Minibinder against the FimD/PapC N-terminal domain-containing protein from Serratia

The target is the FimD/PapC N-terminal domain-containing protein from Serratia, and the binder is a 93-residue minibinder.

Target sequence: ALQPGVYPFDIYVNLTQVDHKDVTFRQVKGQTASQPCLKVEDLRNYGIKLPKTLQAGSCVDLPALVKDATVSYDAAVQQINISVPQTM

Starting binder sequence: NNFLNGFTDEEVEKYGAILDDYLAYLKENGKSTDLSDEEKKLAFIILRVLSQVGMEYSEKTAEEYFQIIDYVMDNADDYDTIYDAWLAWLELQ

Here is the predicted structure of the unmutated complex.
């Protein structure tokens, strides 16, 4: 399982690669695998419509903000996969 | 507790303290404090969304926090996301 830390990942939105960058991963309860912290500014730069009121610098809980959104990753190939139903 | 799955240790400490304050608020208002694990998890997700929108918890904002938790708990099924439920609460003010 991926330990907490900072790792280079390829980032995909709806199967299109949009970025390659260092991503911080944090430990969460109930899982041995850590979770990526995705930031508001990056997600907006990828074309994801996010509420205007979000505070910069915090980790975004995308499914709580965007209907049917998912975030997953594969540490073996260092890819994060973001799925959103309405990318513009 | 499985309801804590998906939260960092920092989130558990922070939101747990706010949840305790919310339970005291419920008791003061004659409401049941017997929340299910699903309701506790929903409360934690609400608190995470409030943090993401920059609403800081303090003695000054505590009652608004509790009113938001009440509203979203009562109405979550009517909205696509927790964020949408919070926006609806704001429009009622």
């Amino acid at each position: 399982a991926l330990q907490p830390g900072v790792y280079p990942f390829d980032i995909y939105v709806n199967l299109t690669q949009v970025d390659h960058k260092d991503v911080t991963f944090r430990q969460v309860k109930g899982q041995t695998a850590s979770q990526p912290c995705l930031k508001v500014e990056d997600l907006r730069n990828y074309g994801i419509k996010l509420p205007k009121t979000l505070q910069a610098g915090s980790c975004v809980d995308l499914p709580a903000l965007v209907k049917d959104a998912t975030v997953s990753y594969d540490a073996a190939v260092q890819q994060i996969n973001i799925s959103v139903p309405q990318t513009m | 507790n499985n309801f804590l799955n998906g939260f960092t240790d920092e989130e558990v400490e922070k939101y747990g303290a706010i949840l305790d304050d919310y339970l005291a608020y419920l008791k003061e208002n004659g409401k049941s404090t017997d929340l299910s694990d699903e309701e506790k998890k929903l409360a934690f997700i609400i608190l995470r969304v409030l943090s993401q929108v920059g609403m800081e918890y303090s003695e000054k904002t505590a009652e608004e926090y509790f009113q938001i938790i009440d509203y979203v708990m009562d109405n979550a099924d009517d909205y696509d996301t927790i964020y949408d439920a919070w926006l609806a609460w704001l429009e009622l003010q």

Everything below, structures and binding outcomes alike, was computed; nothing here was measured in an assay.

The first round made the double substitution T8A/I82L in the starting design, and the result is predicted to bind worse. The working design therefore stayed as it was. Thr8 sits in the loop ahead of the binder's first helix, where it lightly touched Arg26, Gln27 and Val28 of the target. Ile82, in the binder's fourth helix, made slight contact with the target's Ala64. With both changes in place, the prediction did not settle on a reliable placement, so no new contacts can be read. The old contacts were too light to explain the loss, and the two substitutions cannot be separated.

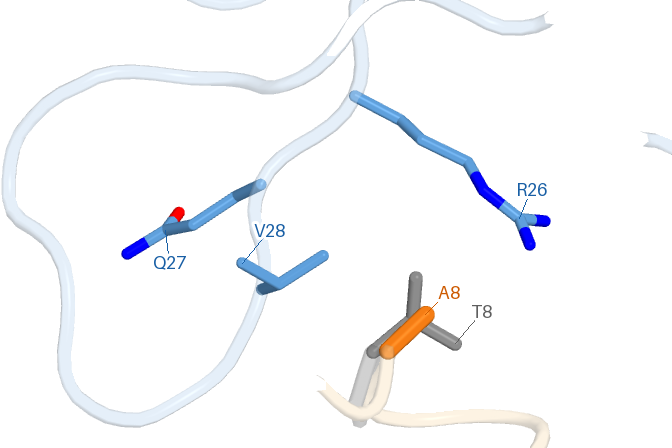
Close-up of T8A near the target's Arg26, Gln27 and Val28, with the old side chain in gray, the new one in orange and the target's residues in blue. In every panel, a dashed line is a polar contact in that particular model; the text follows the consensus of the predictions, so the two can differ.

The next round carried a single substitution, Q52E, and it is predicted to bind much worse than the working design, so it was dropped. Gln52 lies in the binder's second helix. Its backbone hydrogen-bonded with the backbone of the target's Gln55, its side chain hydrogen-bonded to the backbone of Asp61, and it packed against Val60 and Asp61. The variant gave no dependable pose. A likely reason is charge: glutamate is negative, and so is the neighboring Asp61.

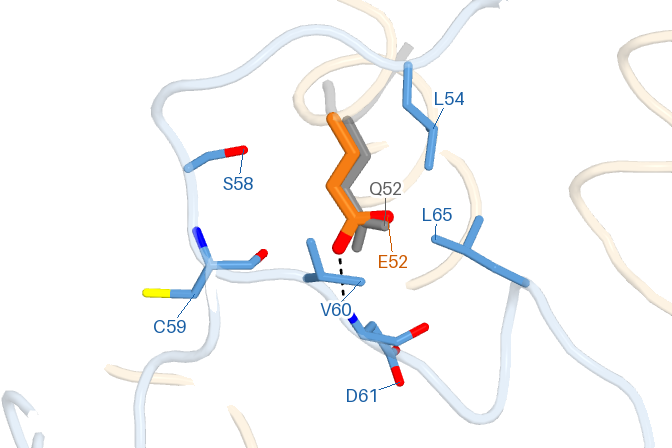
Close-up of Q52E with the target's Leu54, Ser58, Cys59, Val60, Asp61 and Leu65.

L4K/D80K came next. The predicted effect is negative, and neither substitution was kept. Both positions are in binder loops. Leu4 packed against the target's Lys29, while Asp80 packed against Lys67 and formed a salt bridge with it. The variant's pose was too uncertain to show what replaced these contacts. Each substitution puts a positive lysine where the target already presents one, so repulsion is a plausible cause, though the round does not show which change mattered more.

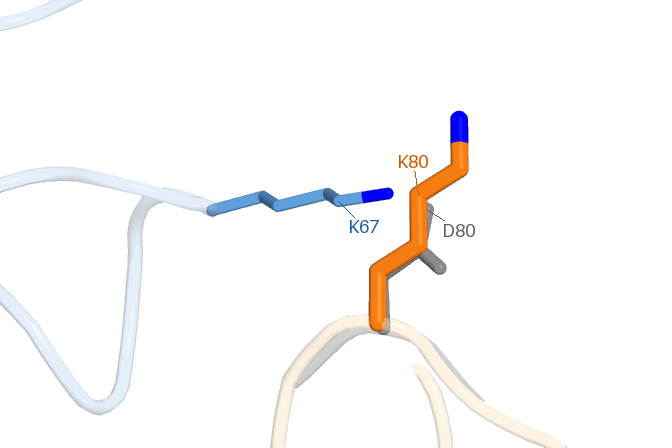
Close-up of D80K with the target's Lys67.

The following round combined N5E/I45R. The pair is predicted to bind better, and it became the new working design. Residue 5, in the loop before the first helix, packed against the target's Gly30 both as asparagine and as glutamate. Residue 45, in the second helix, changed more: Ile45 had only brushed Ala64, whereas Arg45 formed a salt bridge with Asp61. Elsewhere, Thr8 now packed against Arg26, and Ile82 gained a backbone-to-backbone hydrogen bond with Ala64. Gln52 lost both its packing against Asp61 and its hydrogen bond to that residue's backbone. The new pairing of opposite charges at Asp61 may account for part of the gain, but N5E was never tested alone.

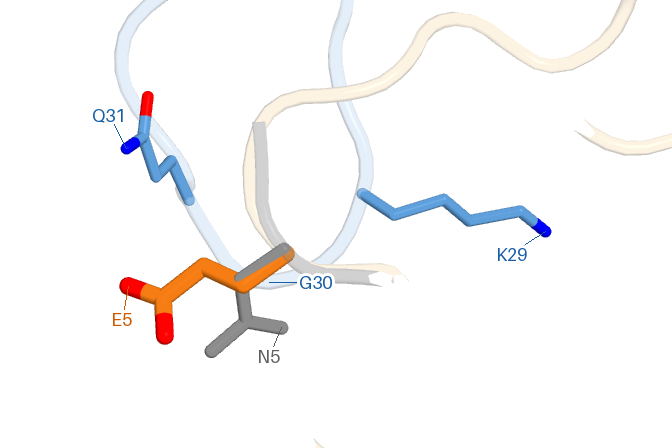
Close-up of N5E with the target's Lys29, Gly30 and Gln31.

R45K then revisited the position that had just changed. It is predicted to bind about as well as the working design, which was left unaltered. Lys45 only lightly touched Asp61, without the salt bridge seen for Arg45. Gln52 regained its side-chain hydrogen bond to the backbone of Asp61, while Ile82 lost its backbone hydrogen bond with Ala64. Lysine keeps the positive charge, which may be why the substitution cost so little.

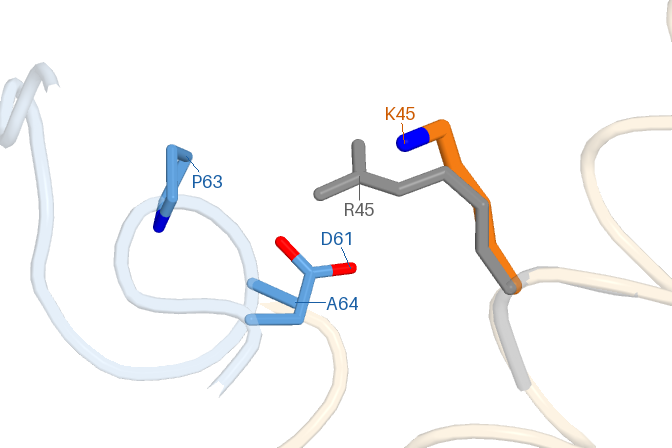
Close-up of R45K with the target's Asp61, Pro63 and Ala64.

The round after that tested T8V/R48K, and this variant is predicted to bind worse, so the working design did not change. Val8 still packed against the target's Arg26, as Thr8 had. Arg48, in the second helix, had both packed against Asp61 and formed a salt bridge with it; Lys48 kept the packing but not the salt bridge. That weaker charge pairing is a possible cause of the loss, although T8V may have contributed too.

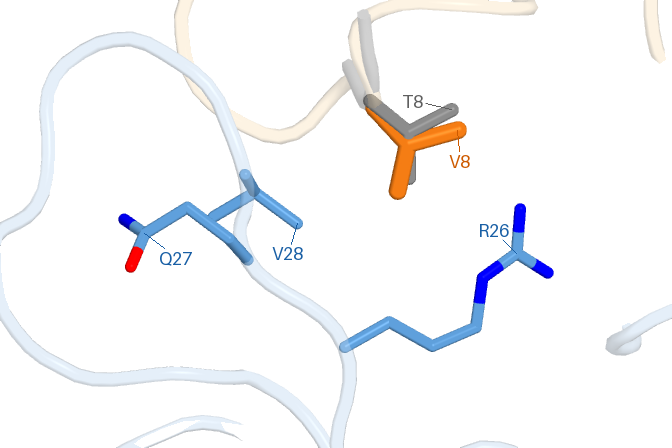
Close-up of T8V with the target's Arg26, Gln27 and Val28.

F7L was tried by itself. It is predicted to bind worse, and Phe7 stayed. This residue is in the loop before the first helix, where its backbone hydrogen-bonds with the backbone of the target's Lys29. Leu7 kept that bond, so the listed contacts do not explain the result. The drop may instead reflect the loss of the larger aromatic side chain.

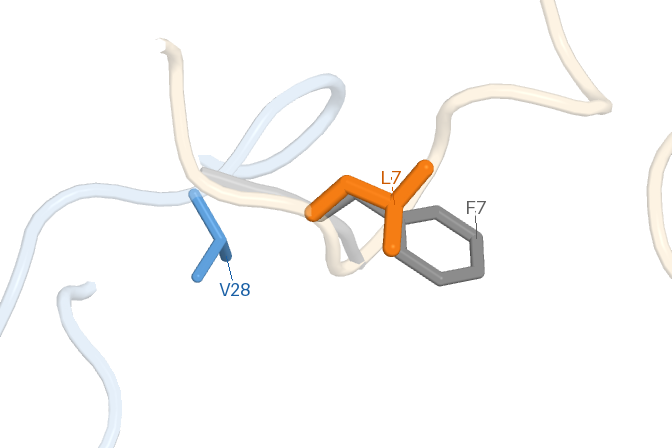
Close-up of F7L with the target's Val28.

D9S/Y83R followed, and the pair is predicted to bind much worse; it was not carried forward. Asp9, in the first helix, held a salt bridge with the target's Lys29. Tyr83, in the fourth helix, packed against Pro51 and Leu65, hydrogen-bonded to Thr53 and shared a backbone-to-backbone hydrogen bond with Ala64. No trustworthy pose emerged for the variant. Serine has no charge to offer Lys29, and arginine has no aromatic ring to set against Pro51 and Leu65. Either loss could matter, and the round cannot divide the blame.

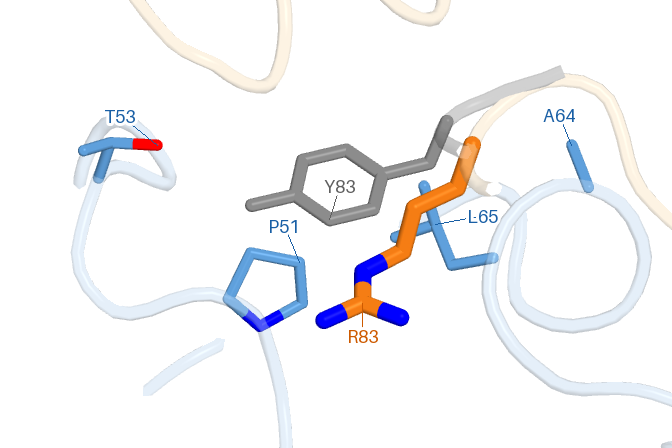
Close-up of Y83R with the target's Pro51, Thr53, Ala64 and Leu65.

L19Y/S51A gave a variant predicted to bind about as well as the working design, and the design was kept without it. Position 19, in the first helix, had no steady contact with the target before or after the change. Position 51, in the second helix, lightly touched the target's Gln55 both as serine and as alanine. With so little contact at either site, a small effect is unsurprising.

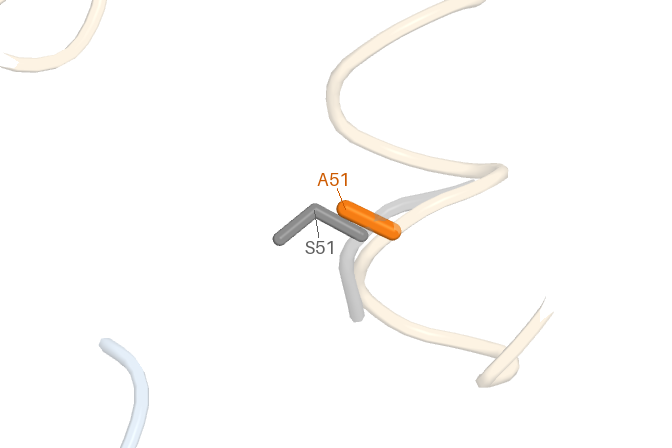
Close-up of S51A, with no target residue close enough to be drawn.

Another round at positions 9 and 83 used D9Y/Y83I. Its predicted effect is strongly negative, so Asp9 and Tyr83 remained. The contacts at stake were the salt bridge from Asp9 to the target's Lys29, and Tyr83's packing and hydrogen bonds around Pro51, Thr53, Ala64 and Leu65. Once more the complex could not be placed with confidence. Tyrosine lacks aspartate's negative charge, while isoleucine is greasy but has neither tyrosine's ring nor its hydroxyl. Because the two changes came together, their separate costs remain unknown.

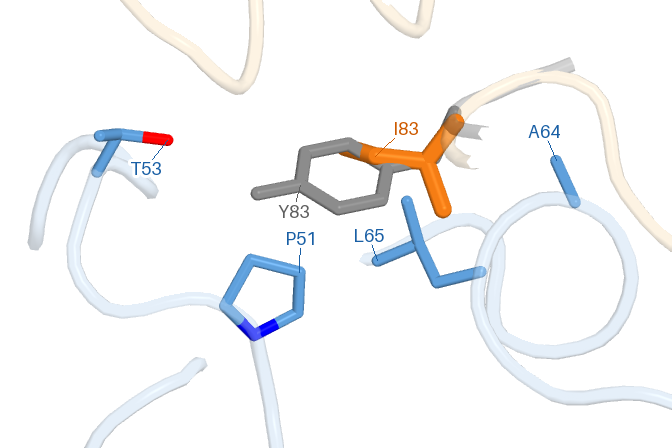
Close-up of Y83I with the target's Pro51, Thr53, Ala64 and Leu65.

Q52M returned to the middle of the second helix. It is predicted to bind better and became the new working design. In the version it replaced, Gln52 shared a backbone-to-backbone hydrogen bond with the target's Gln55, used its side chain to hydrogen-bond to the backbone of Cys59, and packed against Val60. Met52 kept the bond with Gln55 and packed against Val60, Asp61 and Leu65. In exchange, the Cys59 bond disappeared and the binder's Val49 no longer packed against Leu65. The gain probably comes from placing a nonpolar side chain beside Val60 and Leu65.

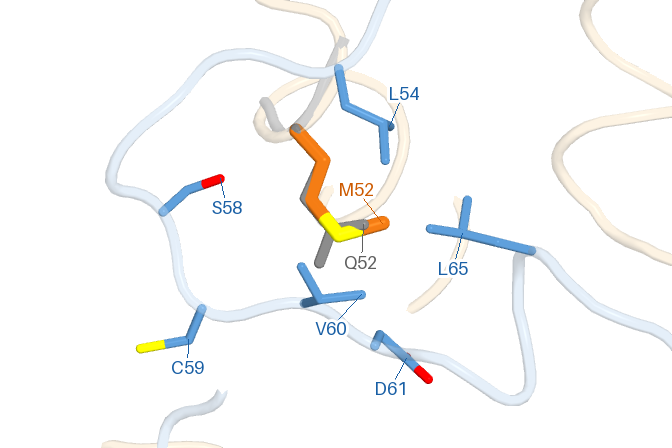
Close-up of Q52M with the target's Leu54, Ser58, Cys59, Val60, Asp61 and Leu65.

T8S was the next substitution, and the variant is predicted to bind much worse, which left Thr8 in the working design. Thr8 had packed against the target's Arg26; Ser8 only skimmed Gln27 and Val28. Ile82, far away in the sequence, also lost its backbone hydrogen bond with Ala64. Serine keeps the hydroxyl but lacks threonine's methyl group, so the smaller side chain may explain the lost packing. The size of the drop still seems large for so modest a change.

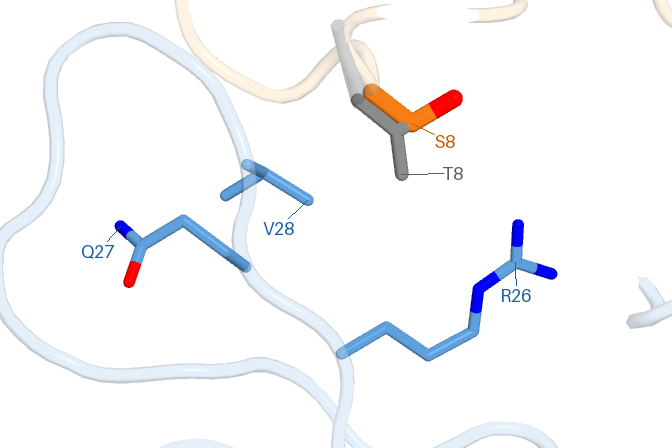
Close-up of T8S with the target's Arg26, Gln27 and Val28.

The round with F7S is also predicted to bind much worse than the working design, so Phe7 was retained. Here the whole predicted pose shifted. Ser7 made only a light contact with the target's Arg26, and the backbone hydrogen bond with Lys29 was gone. Neighboring contacts went too: Leu4 and Gly6 lost theirs with Lys29, and Glu5 lost its packing against Gly30. Serine is small and polar, so it cannot replace the bulky, nonpolar phenylalanine, which may help hold this loop in place.

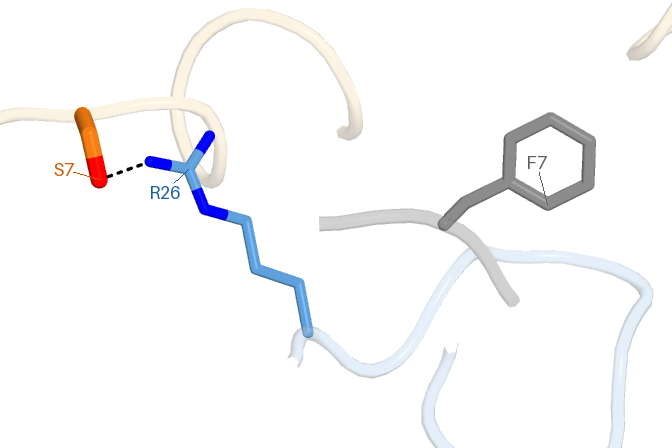
Close-up of F7S with the target's Arg26, the old binder laid onto the new pose.

D9P tested position 9 without a partner. It is predicted to bind worse, and Asp9 stayed in the working design. The salt bridge with the target's Lys29 vanished, leaving Pro9 with a faint contact to Gln27. Proline carries no charge to pair with the lysine, which is the simplest explanation for the loss.

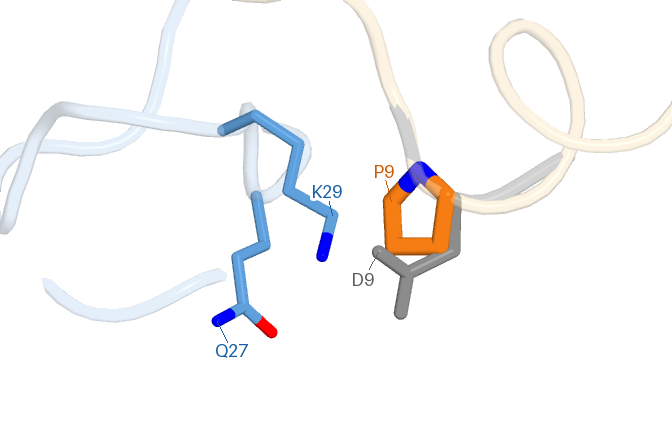
Close-up of D9P with the target's Gln27 and Lys29.

M52F/T81V changed two residues that both touched the target extensively. The variant is predicted to bind much worse, and neither substitution was adopted. Met52 had its backbone hydrogen bond with Gln55 and its packing against Val60, Asp61 and Leu65. Thr81, in the loop before the fourth helix, packed against Ala64, Leu65, Val66 and Lys67. The variant had no reliable pose. Phenylalanine is bulkier and more rigid than methionine and may not fit the same space, but this round alone cannot say how much T81V added.

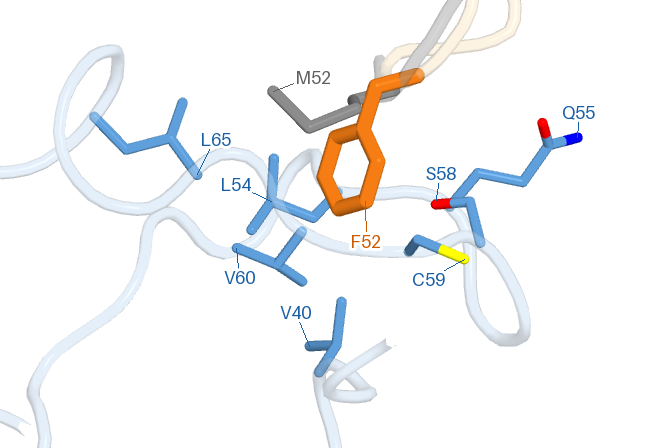
Close-up of M52F with the target's Val40, Leu54, Gln55, Ser58, Cys59, Val60 and Leu65, the variant laid onto the earlier design's pose.

D9H/T81W was another double substitution, with a strongly negative predicted effect, and the working design was again unchanged. Asp9 had been paired with the target's Lys29, and Thr81 had packed along Ala64 to Lys67. No firm pose was predicted for the variant. Histidine cannot supply aspartate's negative charge, and tryptophan is far larger than threonine; either could have done the damage.

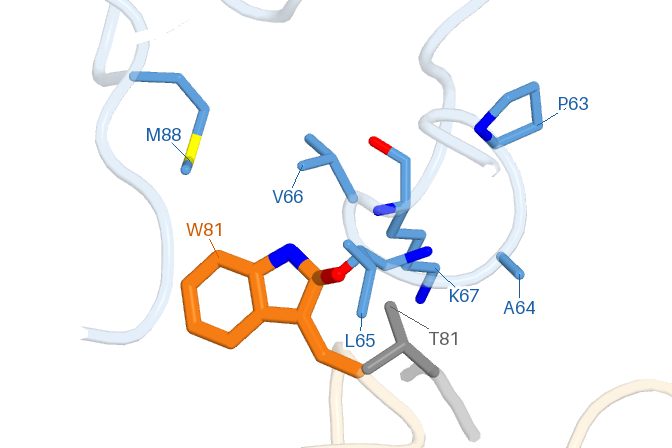
Close-up of T81W with the target's Pro63, Ala64, Leu65, Val66, Lys67 and Met88.

V53F changed a residue in the second helix, next to Met52. This variant is predicted to bind much better, and it became the new working design. Val53 had only grazed the target's Thr53, Leu54 and Gln55, whereas Phe53 packed against Pro51, Thr53, Leu54 and Leu65. Two contacts were lost along the way: Thr8's packing against Arg26 and Tyr83's hydrogen bond to Thr53. The larger aromatic side chain probably more than repaid them by covering more of this largely nonpolar patch.

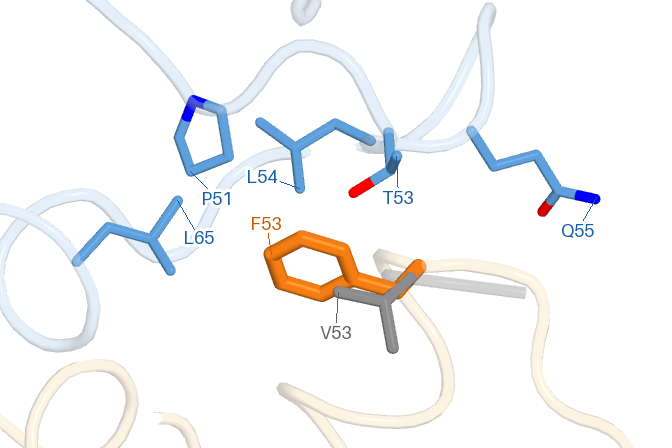
Close-up of V53F with the target's Pro51, Thr53, Leu54, Gln55 and Leu65.

M52F was then tried alone in the improved background. It is predicted to bind much worse, and Met52 was kept. In this working design Met52 packed against the target's Leu54, Val60, Asp61 and Leu65, and its backbone hydrogen-bonded with Gln55 and to Ser58. The variant again lacked a dependable pose. Both side chains are nonpolar, so greasiness alone does not satisfy this position; phenylalanine's bulk and rigidity are the likelier problem.

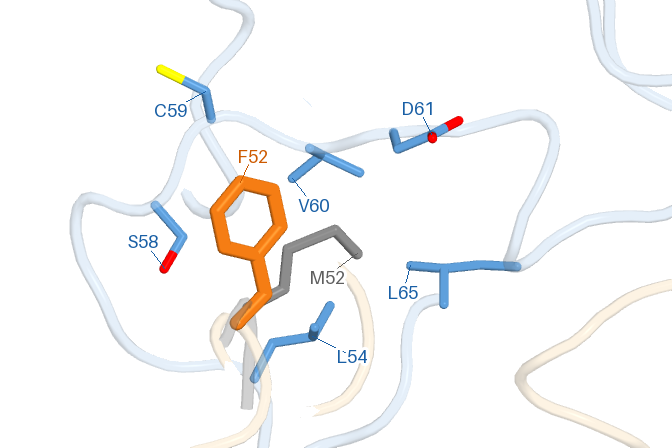
Close-up of M52F with the target's Leu54, Ser58, Cys59, Val60, Asp61 and Leu65, the variant laid onto the earlier design's pose.

T81I is predicted to bind worse than the working design, so Thr81 remained. Ile81 still packed against the target's Leu65, Val66 and Lys67 but lost its contact with Ala64. Isoleucine is larger than threonine and has no hydroxyl, and either difference may contribute.

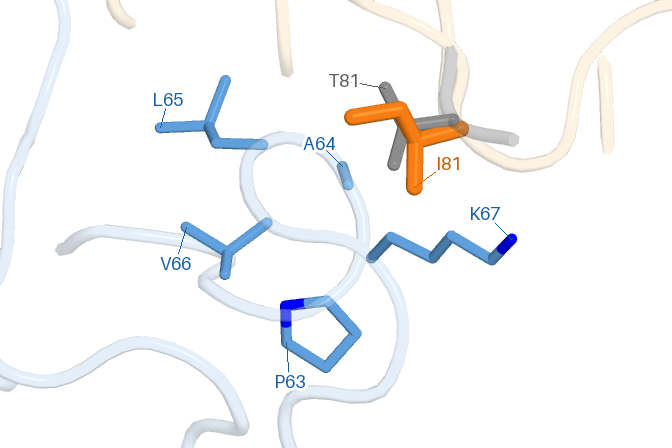
Close-up of T81I with the target's Pro63, Ala64, Leu65, Val66 and Lys67.

That was the last round. The best design overall is the one that arose with V53F, carrying N5E, I45R, Q52M and V53F relative to the start. It is predicted to bind much better than the starting design, and its predicted interface is confident.

Final binder sequence: NNFLEGFTDEEVEKYGAILDDYLAYLKENGKSTDLSDEEKKLAFRILRVLSMFGMEYSEKTAEEYFQIIDYVMDNADDYDTIYDAWLAWLELQ

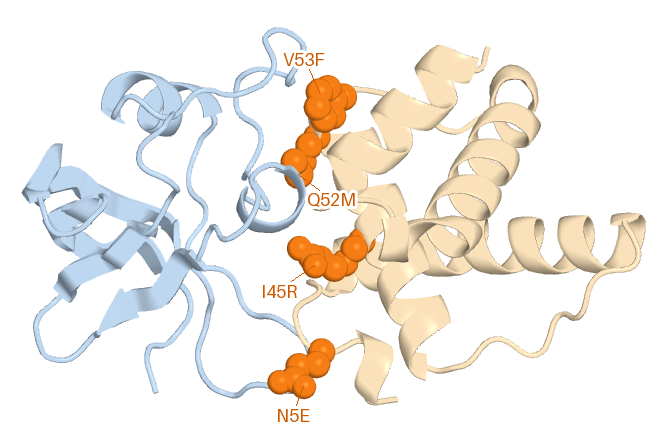
The whole final complex, with the target in pale blue, the binder in pale orange and the side chains that differ from the start as orange spheres.

What the predictions favor against this target is a binder that pairs charges at the edges and places well-fitted nonpolar side chains in between. The target's Lys29 and Lys67 call for negative partners, supplied here by Asp9 and Asp80. Every replacement tried at position 9 lowered predicted binding, and D9P did so alone; the evidence at position 80 is weaker, because D80K was tested only with L4K. The target's Asp61 calls for positive charge. Arg45 and Lys45 were predicted to be about equal, while Arg48 is the safer choice at its position, with the caveat that R48K came with T8V. Glutamate at position 52, also near Asp61, is best avoided.

Around Pro51, Leu54, Val60 and Leu65, the target favors nonpolar contact, but shape matters. Position 52 suits methionine and not phenylalanine, whereas position 53 gains strongly from phenylalanine. Tyr83 is worth keeping for its ring and its contacts with Pro51 and Leu65, although it was only ever changed alongside Asp9.

In the loop facing Lys29 and Gly30, keep Phe7: leucine was worse and serine much worse. Keep Thr8 too, since serine alone was costly, though alanine and valine were tested only in pairs. Thr81 also looks best left alone, because isoleucine was worse by itself and both valine and tryptophan appeared in losing pairs. Positions 19 and 51, with little or no contact, offer little to gain from the changes tried.